Reshaping a minibinder for a bacterial ester cyclase

The starting design is a helical minibinder of 88 residues, modelled with two helices and a long loop against a bacterial ester cyclase. Nothing here has been tested at the bench: the structures and all changes in binding are computed.

Target sequence: MSNAQIVLDSIESIWNKGELDRIPEFYTEEFISYQGDHGLFDWPPGRDGLKQVVTTMRTAFPDYLEEPAIVFSEDDLVIVRQAISGTNTGDASFPATGKQMKVVDMMICRLKDGKLHEQWGLTDNYAMLIQLGMLEPLV

Starting binder: MSKKIAEILLYLLYYNALGLLDDDDDEEIYGSGTLAQILKKKGKNPKVKKLIEKKYEELLEKIDDIEEISELIEEVNKAVKKVIEEVK

The two are predicted to dock like this:
Amino acid sequence: MSNAQIVLDSIESIWNKGELDRIPEFYTEEFISYQGDHGLFDWPPGRDGLKQVVTTMRTAFPDYLEEPAIVFSEDDLVIVRQAISGTNTGDASFPATGKQMKVVDMMICRLKDGKLHEQWGLTDNYAMLIQLGMLEPLV
Amino acid sequence: MSKKIAEILLYLLYYNALGLLDDDDDEEIYGSGTLAQILKKKGKNPKVKKLIEKKYEELLEKIDDIEEISELIEEVNKAVKKVIEEVK
């Protein structure tokens, strides 16, 4: 199975379906996600940290969906640019707003032994917070 | 990381951060912020277009000196910030 397909399968299973018991199938025990310049939330280390973030997002957005659009793979790297969407009908780390969001996400994944080992996340959190009514636009 | 993937990643990171990879229709769906809309409109100005391309070329000239993904992201963000500052 290609590295690109492994990453796409992880998005569908873990993020889109919430199949959290399958995290060890896709992610190394030492998995780390690095925040980009838009890191609004802590991302705790390891598989447990991933489980916490996925749970938070799927609780806030029960219809949470990631839709890959650009996928590129070479060597041990996979680059995904995608849409992330959902309706904020659940309470998580903040009260539900009832509002919809749809934002751009880019992720860079480094695989090790057929599993996600390192990740750099570049979610447009600024756009998300504006759409949820939690931030005012700059202009 | 190979030079090929570094160049592809540089392109995607830079133009994604400027909001210039999205179609006009996708701009409305993605709820692109006011800044992204300003950059799309100002990017039609030939001077702004040349500025954007010039900063991209400057990043390409550095690419052989960038060994880590976190460093590449930092350099792209510096270039994007300068584009935004000079457009304002």
């Amino acid at each position: 199975m290609s590295n690109a397909q492994i990453v796409l399968d992880s998005i569908e299973s873990i993020w889109n379906k919430g199949e959290l018991d399958r995290i060890p199938e896709f992610y190394t025990e030492e998995f780390i996600s690095y925040q980009g310049d838009h890191g609004l939330f802590d991302w705790p280390p390891g598989r447990d940290g991933l489980k916490q973030v996925v749970t938070t997002m799927r609780t806030a957005f029960p219809d949470y969906l990631e839709e890959p659009a650009i996928v590129f793979s070479e060597d041990d790297l996979v680059i995904v640019r995608q849409a992330i969407s959902g309706t904020n009908t659940g309470d998580a780390s903040f009260p539900a707003t009832g509002k919809q969001m749809k934002v751009v996400d880019m992720m860079i994944c480094r695989l090790k032994d057929g599993k996600l080992h390192e990740q750099w996340g570049l979610t447009d959190n600024y756009a998300m917070l504006i759409q949820l009514g939690m931030l005012e636009p700059l202009v | 990381m190979s030079k090929k993937i570094a160049e592809i990643l540089l392109y995607l990171l830079y133009y994604n951060a400027l909001g210039l990879l999205d179609d006009d229709d996708d701009e409305e769906i993605y709820g692109s912020g006011t800044l992204a809309q300003i950059l799309k409109k100002k990017g039609k100005n030939p001077k702004v277009k040349k500025l954007i391309e010039k900063k991209y070329e400057e990043l390409l000239e550095k690419i052989d000196d960038i060994e880590e993904i976190s460093e590449l992201i930092e350099e792209v963000n510096k270039a994007v910030k300068k584009v935004i500052e000079e457009v304002k």

The binder's first helix lies across the target's strands. Its Ile5, Ile8, Leu9, Leu12 and Leu13 cover a greasy patch made of target Phe72, Leu77, Ile79, Met106 and Ile108. Binder Lys4 pairs with target Glu74, while binder Asn16 and Asp22 engage target Arg81. The loop rests Tyr30 on target Val104, and the fourth helix sets Ile69 and Ile73 against target Trp120.

Each round mutates the binder and compares the variant with the incumbent, the best design so far.

Q: In round 1, should Leu9Ile/Leu12Ile/Leu13Pro/Asn77Gln be a priority to make?

A: No, predicted binding falls. Both isoleucines still reach the target's greasy patch, but Pro13 gives up target Met106, and Gln77 trades a hydrogen bond to target Asp37 for contact with Leu122. The pose shifts and binder Lys4 loses its salt bridge. Proline may distort the first helix.

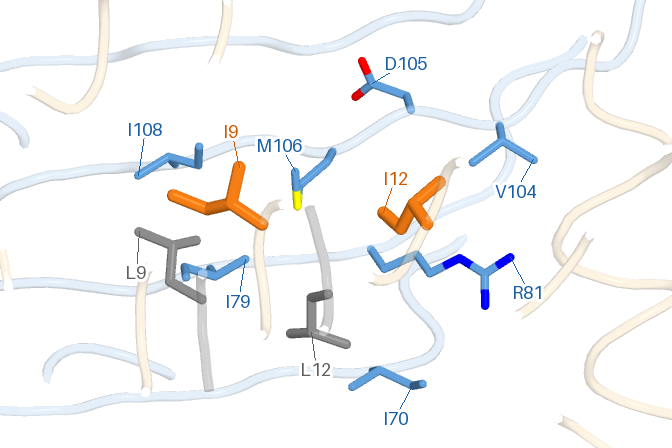
Leu9Ile and Leu12Ile near target Ile79, Met106 and Ile108, with old side chains gray, new ones orange and target residues blue. The close-ups each come from a single predicted structure, whose polar contacts are dashed; only those that persist from model to model count as bonds in the text.

Q: In round 2, what does Asn16Phe/Leu21Ile/Gly31Ala/Leu35Pro do to binding?

A: It severely impairs predicted binding. Phe16 lies against target Val104 and Met106 but cannot keep asparagine's hydrogen bond to Arg81. The pose moves, binder Asp22 loses its salt bridge to that arginine, and Ala31 drops a backbone bond to target Gln131. New contacts from Ile21 and Pro35 apparently cannot compensate.

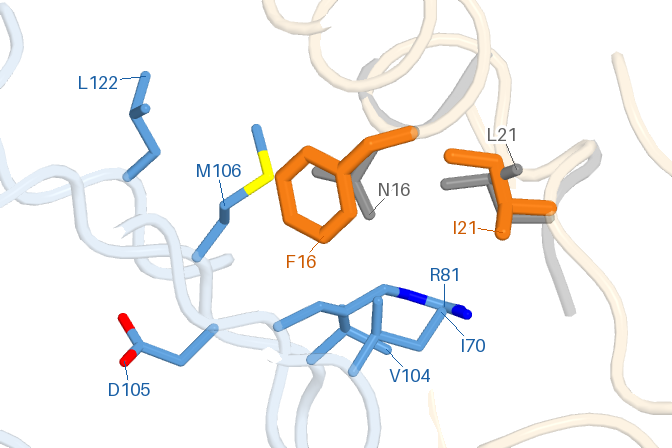
Asn16Phe and Leu21Ile near target Arg81, Val104 and Met106.

Q: In round 3, does the Met1Leu/Lys4Arg variant bind less well than the incumbent?

A: No, it is predicted to bind about as well. Arginine keeps the positive charge and the salt bridge to target Glu74, and Leu1 only grazes target Leu77. The starting design stays.

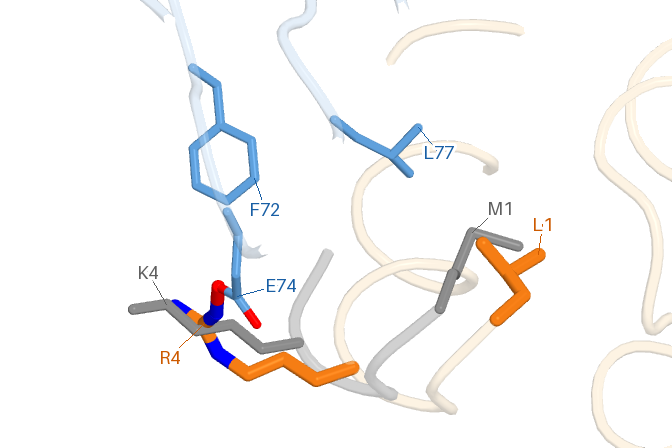
Lys4Arg and Met1Leu near target Phe72, Glu74 and Leu77.

Q: In round 4, would Leu12Thr/Leu21Lys loosen the binder's grip?

A: Yes, the predicted grip is far weaker, although the variant cannot be placed reliably. The original leucines rest on target Met106 and Arg81, respectively. Threonine offers less greasy surface and lysine could repel the arginine, but both explanations are conjecture.

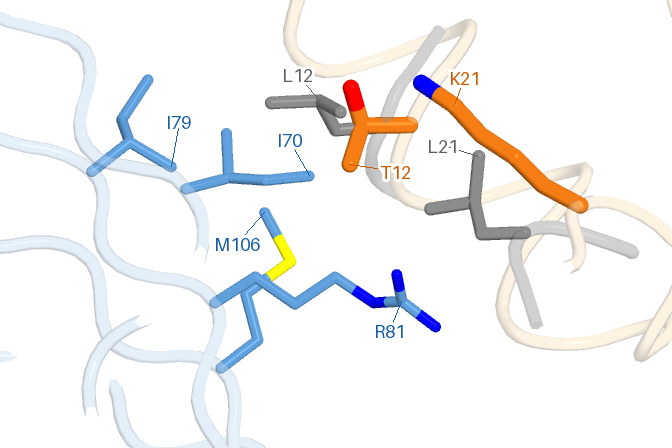
Leu12Thr and Leu21Lys near target Ile79, Arg81 and Met106.

Q: In round 5, does Ser2Asn/Lys4Asn/Asn16Lys/Tyr30Met deserve priority?

A: No, predicted binding drops sharply. Both new asparagines hydrogen-bond to target Glu74, but the charge pairing there is gone. Lys16 leaves target Arg81 for the backbone of Leu122, and binder Asp26 replaces Asp22 as the arginine's partner. Met30 merely brushes target Val104, where tyrosine also covers Ala83 and Lys102. Several losses may add up.

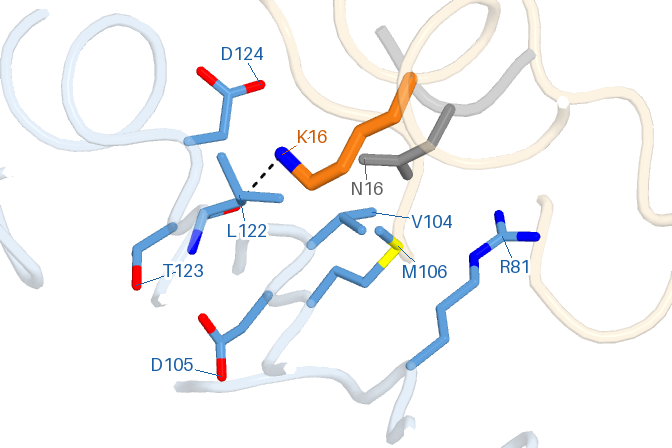
Asn16Lys near target Arg81, Met106 and Leu122.

Q: In round 6, how does Tyr30Leu/Ile69Arg affect binding?

A: It greatly impairs predicted binding, and no trustworthy pose emerges. Leucine removes the loop's aromatic ring from target Val104. Arginine puts a charge where isoleucine nestles among target Leu77, Ile108 and Trp120. Either could be costly.

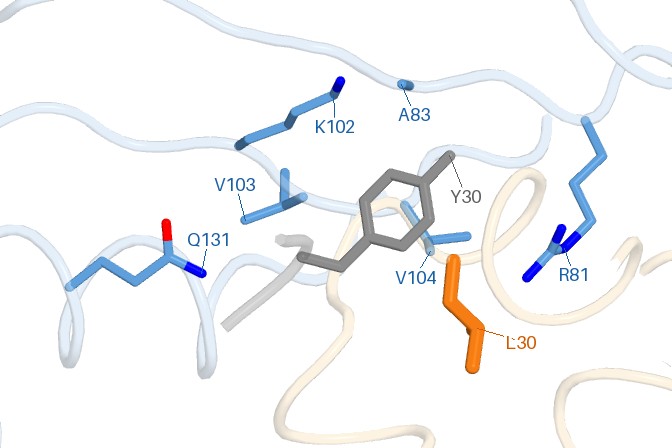
Tyr30Leu, laid onto the earlier design's pose, near target Ala83, Lys102 and Val104.

Q: In round 7, does Ile5Ala/Thr34Ser/Leu35Pro bind less well than the incumbent?

A: No, it is predicted to bind better and becomes the incumbent. Ala5 gives up target Phe72 and Leu77 but keeps Glu74, Ser34 releases target Val139, and Pro35 gains target Tyr126. The pose shifts, letting binder Ser2 bond to target Asp75 and moving binder Leu12 from target Met106 to Ile79. A smaller residue 5 may let the helix settle differently, though no mutation is tested alone.

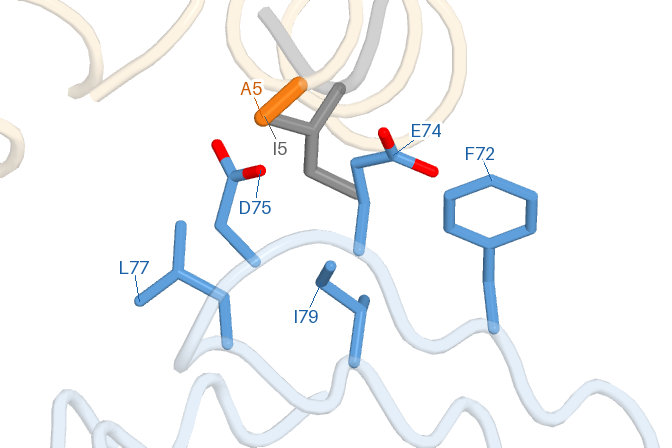
Ile5Ala near target Phe72, Glu74 and Leu77.

Q: In round 8, would the binder lose grip with Asn16Ser/Ile29Ala?

A: Yes, its predicted grip loosens. Ser16 keeps the hydrogen bond to target Arg81 but loses Met106. In the loop, Ala29 only skims target Val103 and Val104, which isoleucine covers. Both shorter side chains probably leave gaps.

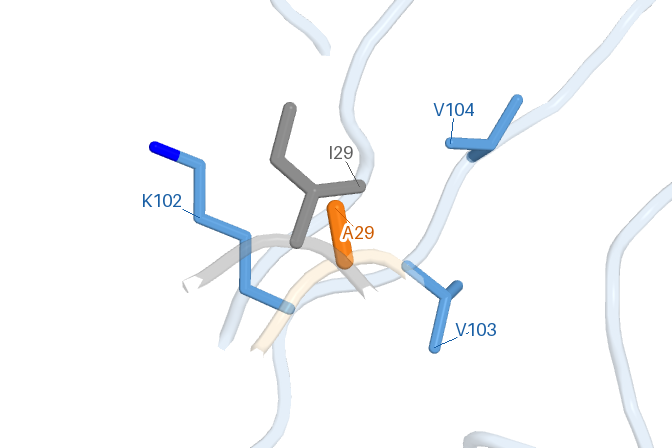
Ile29Ala near target Lys102, Val103 and Val104.

Q: In round 9, should Lys4Arg/Ile8Val/Glu27Asp/Gly31His be prioritized?

A: Yes, predicted binding rises, and this variant takes over. Arg4 keeps target Glu74 and adds Phe72, which Val8 also still touches. His31 gives the loop a side chain against target Val104, while Asp27 makes no lasting contact. Binder Leu12 regains target Met106, though binder Tyr30 loses a hydrogen bond it had formed to Arg81. The histidine is a plausible contributor, since Lys4Arg changes little in round 3.

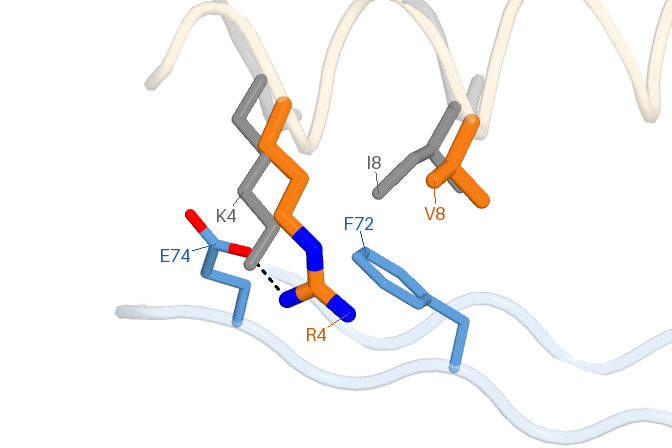
Lys4Arg and Ile8Val near target Phe72 and Glu74.

Q: In round 10, what is the effect of Ser32Pro/Lys50Glu?

A: It enhances predicted binding, and both mutations are carried forward. Pro32 trades serine's contacts with target Ala127, including a hydrogen bond, for packing against Pro137. Binder His31 now lies on target Tyr126 and Ala127, and binder Tyr30 again bonds to target Arg81. Proline may steady the loop in a useful shape. Glu50, in the third helix, stays off the interface but could act through charge.

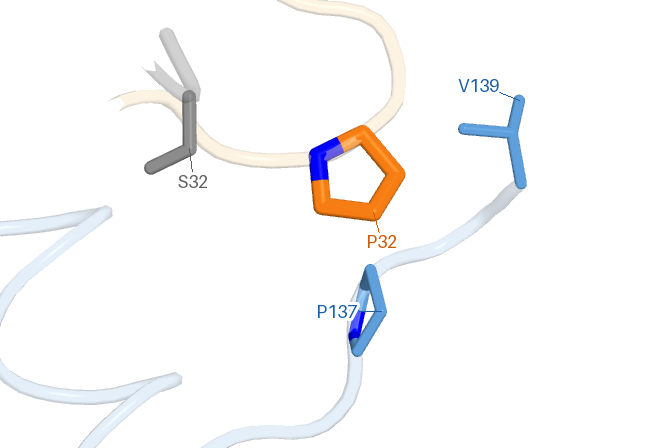
Ser32Pro near target Pro137 and Val139, with the old binder laid onto the new pose.

Q: In round 11, does Ala5Ile/Val8Ile/Asn16Thr/His31Ile bind less well than the incumbent?

A: Yes, far less well in the prediction. Ile5 reaches target Phe72, Leu77 and Ile79, Ile8 keeps Phe72, and Thr16 retains both Arg81 and Met106. However, Ile31 leaves target Tyr126, binder Leu12 loses target Ile79, and binder Tyr30 loses target Arg81 and Val104. Extra bulk in the helix may displace better contacts elsewhere.

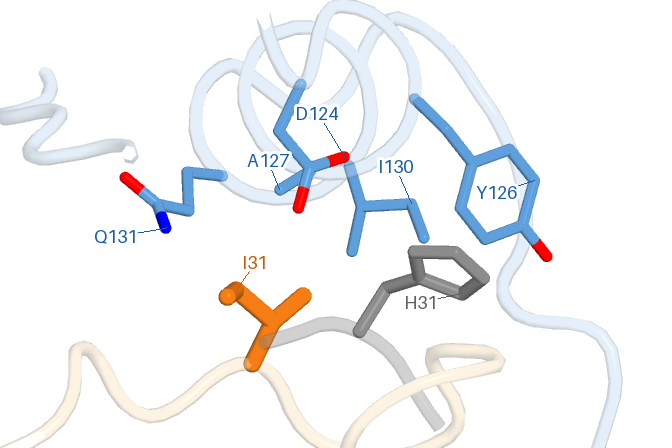
His31Ile near target Tyr126, Ala127, Ile130 and Gln131.

Q: In round 12, would Val8Leu/Leu21Ala/Glu28Asp/Gly33Ser weaken the grip?

A: Yes, the modelled grip weakens greatly. Leu8 still meets target Phe72, Ala21 touches Arg81, and Asp28 and Ser33 shed only faint contacts. The clearer losses are indirect: binder Ser2, Asp22 and His31 part from target Glu74, Arg81 and Tyr126, respectively. The loop may have changed shape.

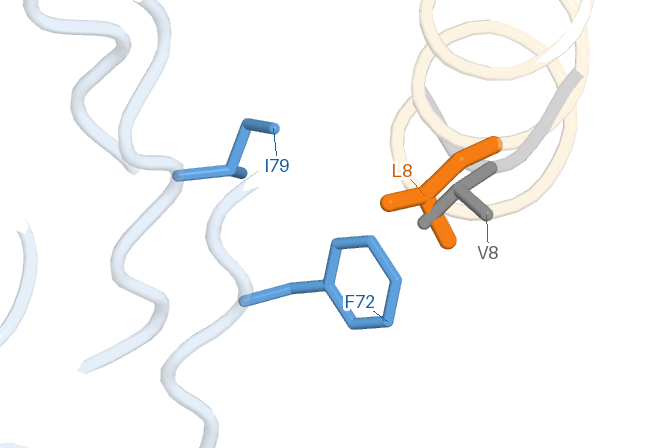
Val8Leu near target Phe72 and Ile79.

Q: In round 13, is Leu13Ala/Asn16Ser worth prioritizing?

A: No, predicted binding falls steeply. Ala13 touches target Met106, where leucine grazes Met106, Ile108 and Leu122. Ser16 again holds target Arg81 without Met106. Binder Ala5 and Leu12 lose target Glu74 and Ile79, suggesting that the trimmed helix sits less snugly.

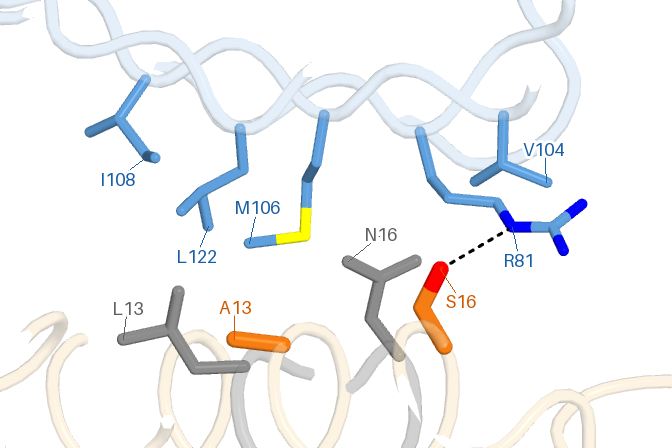
Asn16Ser and Leu13Ala near target Arg81, Met106 and Leu122.

Q: In round 14, what does Asn16Ser/Asn45Glu do to binding?

A: It strongly impairs predicted binding. Loop residue 45 has no stable target contact in either form, so suspicion falls on Ser16, which repeats the losses at target Met106, Glu74 and Ile79. A hydrogen bond to target Arg81 seems insufficient without the right size and shape behind it.

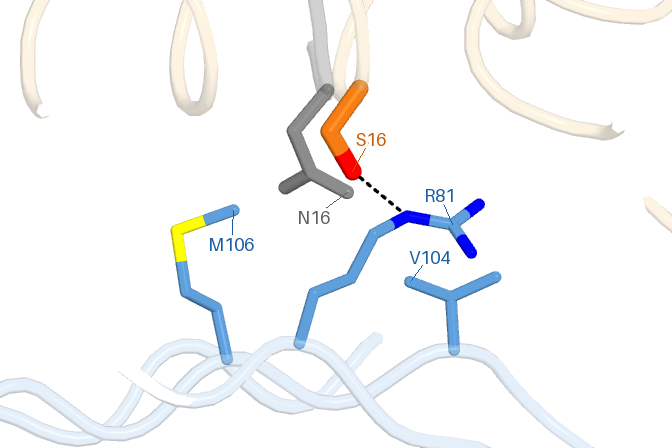
Asn16Ser near target Arg81, Val104 and Met106.

Q: In round 15, does Leu13Val/Asn16Ser/Leu21Pro/Ile73Val bind less well than the incumbent?

A: Yes, it is expected to bind much less well. Val13 gains target Leu122, but Ser16 loses Met106, and Val73 in the fourth helix retreats from Trp120 and Leu122. With Pro21 beside it, binder Asp22 no longer pairs with target Arg81. Both helices and the loop may pay a price.

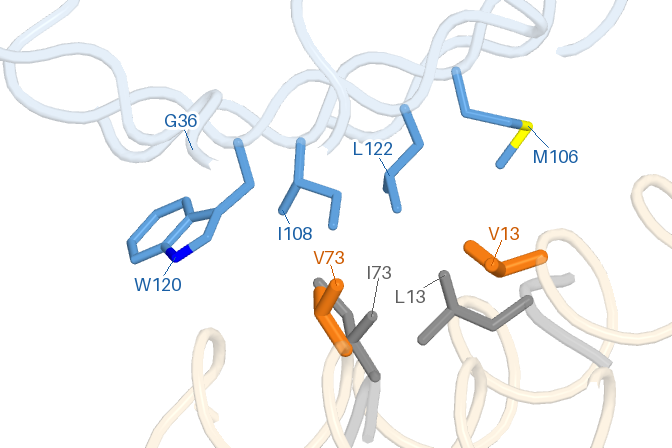
Ile73Val and Leu13Val near target Ile108, Trp120 and Leu122.

Q: In round 16, would Leu13Ala/Tyr30Ile cost the binder its grip?

A: Yes, the computed grip is much looser. Ala13 hardly reaches the target. Ile30 has neither tyrosine's hydroxyl nor its ring, and loses target Arg81 and Val104. Binder His31 and Pro32 also leave target Tyr126 and Pro137, suggesting that tyrosine anchors its neighbors.

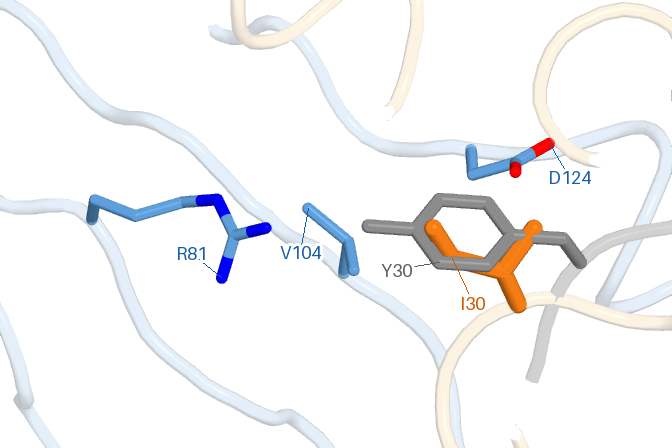
Tyr30Ile near target Arg81, Val104 and Asp124.

Q: In round 17, should Arg4Asn/Ala5Phe/Asn16Trp move up the list to make?

A: No, predicted binding declines heavily. Phe5 spreads over the target's greasy patch, and Trp16 covers target Val104, Met106 and Leu122. Yet Asn4 reduces the salt bridge with target Glu74 to a hydrogen bond, and binder residues 16 and 30 both stop bonding to target Arg81. Added greasy contact apparently does not repay these polar losses.

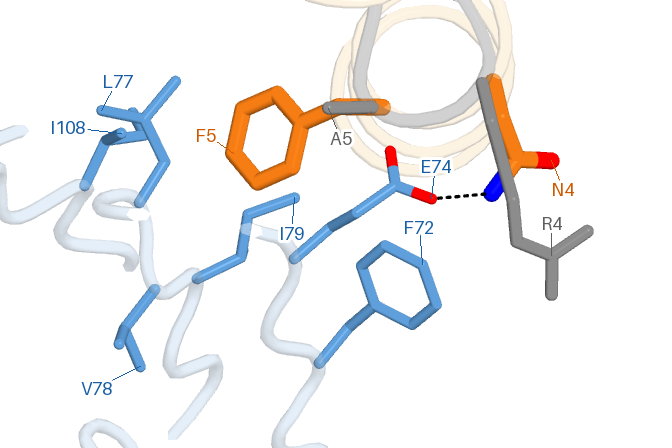
Ala5Phe and Arg4Asn near target Phe72, Glu74, Leu77 and Ile79.

Q: In round 18, how does Arg4Ile/Ile29Met/Tyr30Asn/Ile69Val change binding?

A: It badly impairs predicted binding. Val69 keeps isoleucine's partners, and Met29 keeps target Val103 and Val104 while losing Lys102. The likelier causes are Ile4, which cannot form a salt bridge with target Glu74, and Asn30, which reaches neither Arg81 nor Val104.

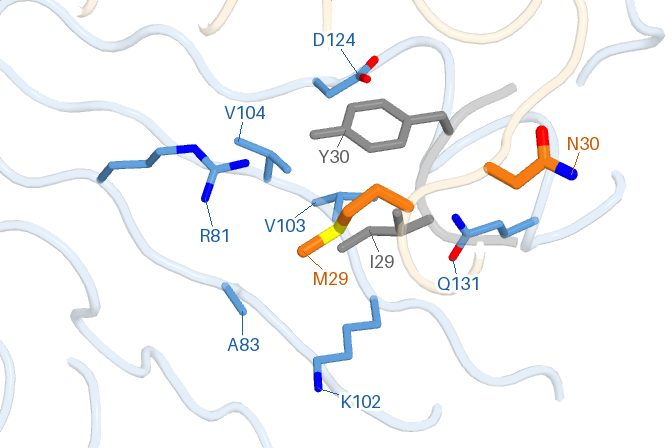
Ile29Met and Tyr30Asn near target Arg81, Lys102, Val103 and Val104.

Q: In round 19, does Leu13Ala/Leu21Val/Asp24Glu/Tyr30Ile bind less well than the incumbent?

A: Yes, by a wide predicted margin. Ala13 just brushes target Met106, and Glu24 makes no lasting contact. Val21 touches target Arg81, whose salt bridge passes from binder Asp22 to Asp23. Ile30 again detaches, and binder His31 leaves target Tyr126, supporting the idea of tyrosine as an anchor.

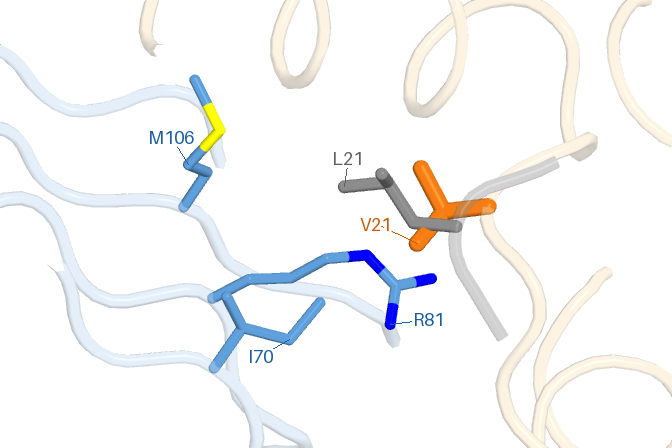
Leu21Val near target Ile70, Arg81 and Met106.

The best design overall comes from round 10 and carries Lys4Arg/Ile5Ala/Ile8Val/Glu27Asp/Gly31His/Ser32Pro/Thr34Ser/Leu35Pro/Lys50Glu. It is predicted to bind far better than the start, with a confidently modelled interface.

Final binder: MSKRAAEVLLYLLYYNALGLLDDDDDDEIYHPGSPAQILKKKGKNPKVKELIEKKYEELLEKIDDIEEISELIEEVNKAVKKVIEEVK

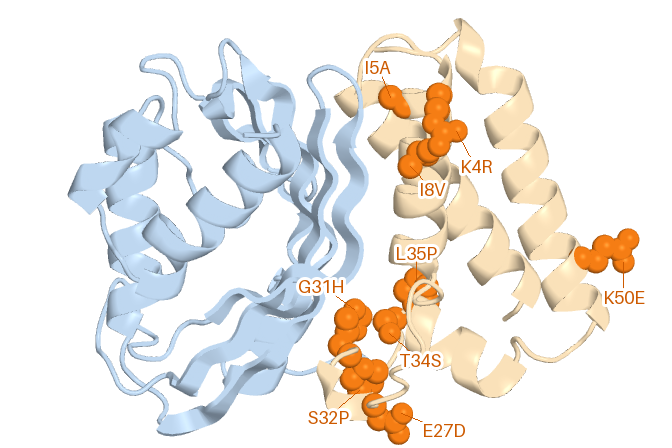
The whole final complex, with the target pale blue, the binder pale orange and side chains that differ from the start as orange spheres.

Because mutations arrive in groups, preferences at single positions remain inferences. Along the first helix, the predictions favor a positive residue 4 for target Glu74, small Ala5 and Val8 by target Glu74 and Phe72, and leucines at 9, 12 and 13 over the greasy strands. In the fourth helix, they favor keeping Ile69 and Ile73 against target Trp120, with binder Ser70 supplying a hydrogen bond.

Around target Arg81, the predictions favor polar partners that fit: binder Asn16, Asp22 and Tyr30, with the asparagine also touching target Met106 and the tyrosine Val104. The rest of the loop does best with Ile29 on the target's strand, His31 against target Tyr126, Ala127 and Ile130, and Pro32 on target Pro137. They disfavor replacing Asn16 or Tyr30, removing the charge at 4, adding bulk at 5, shortening residue 13 or making it proline, and putting a charge at 69.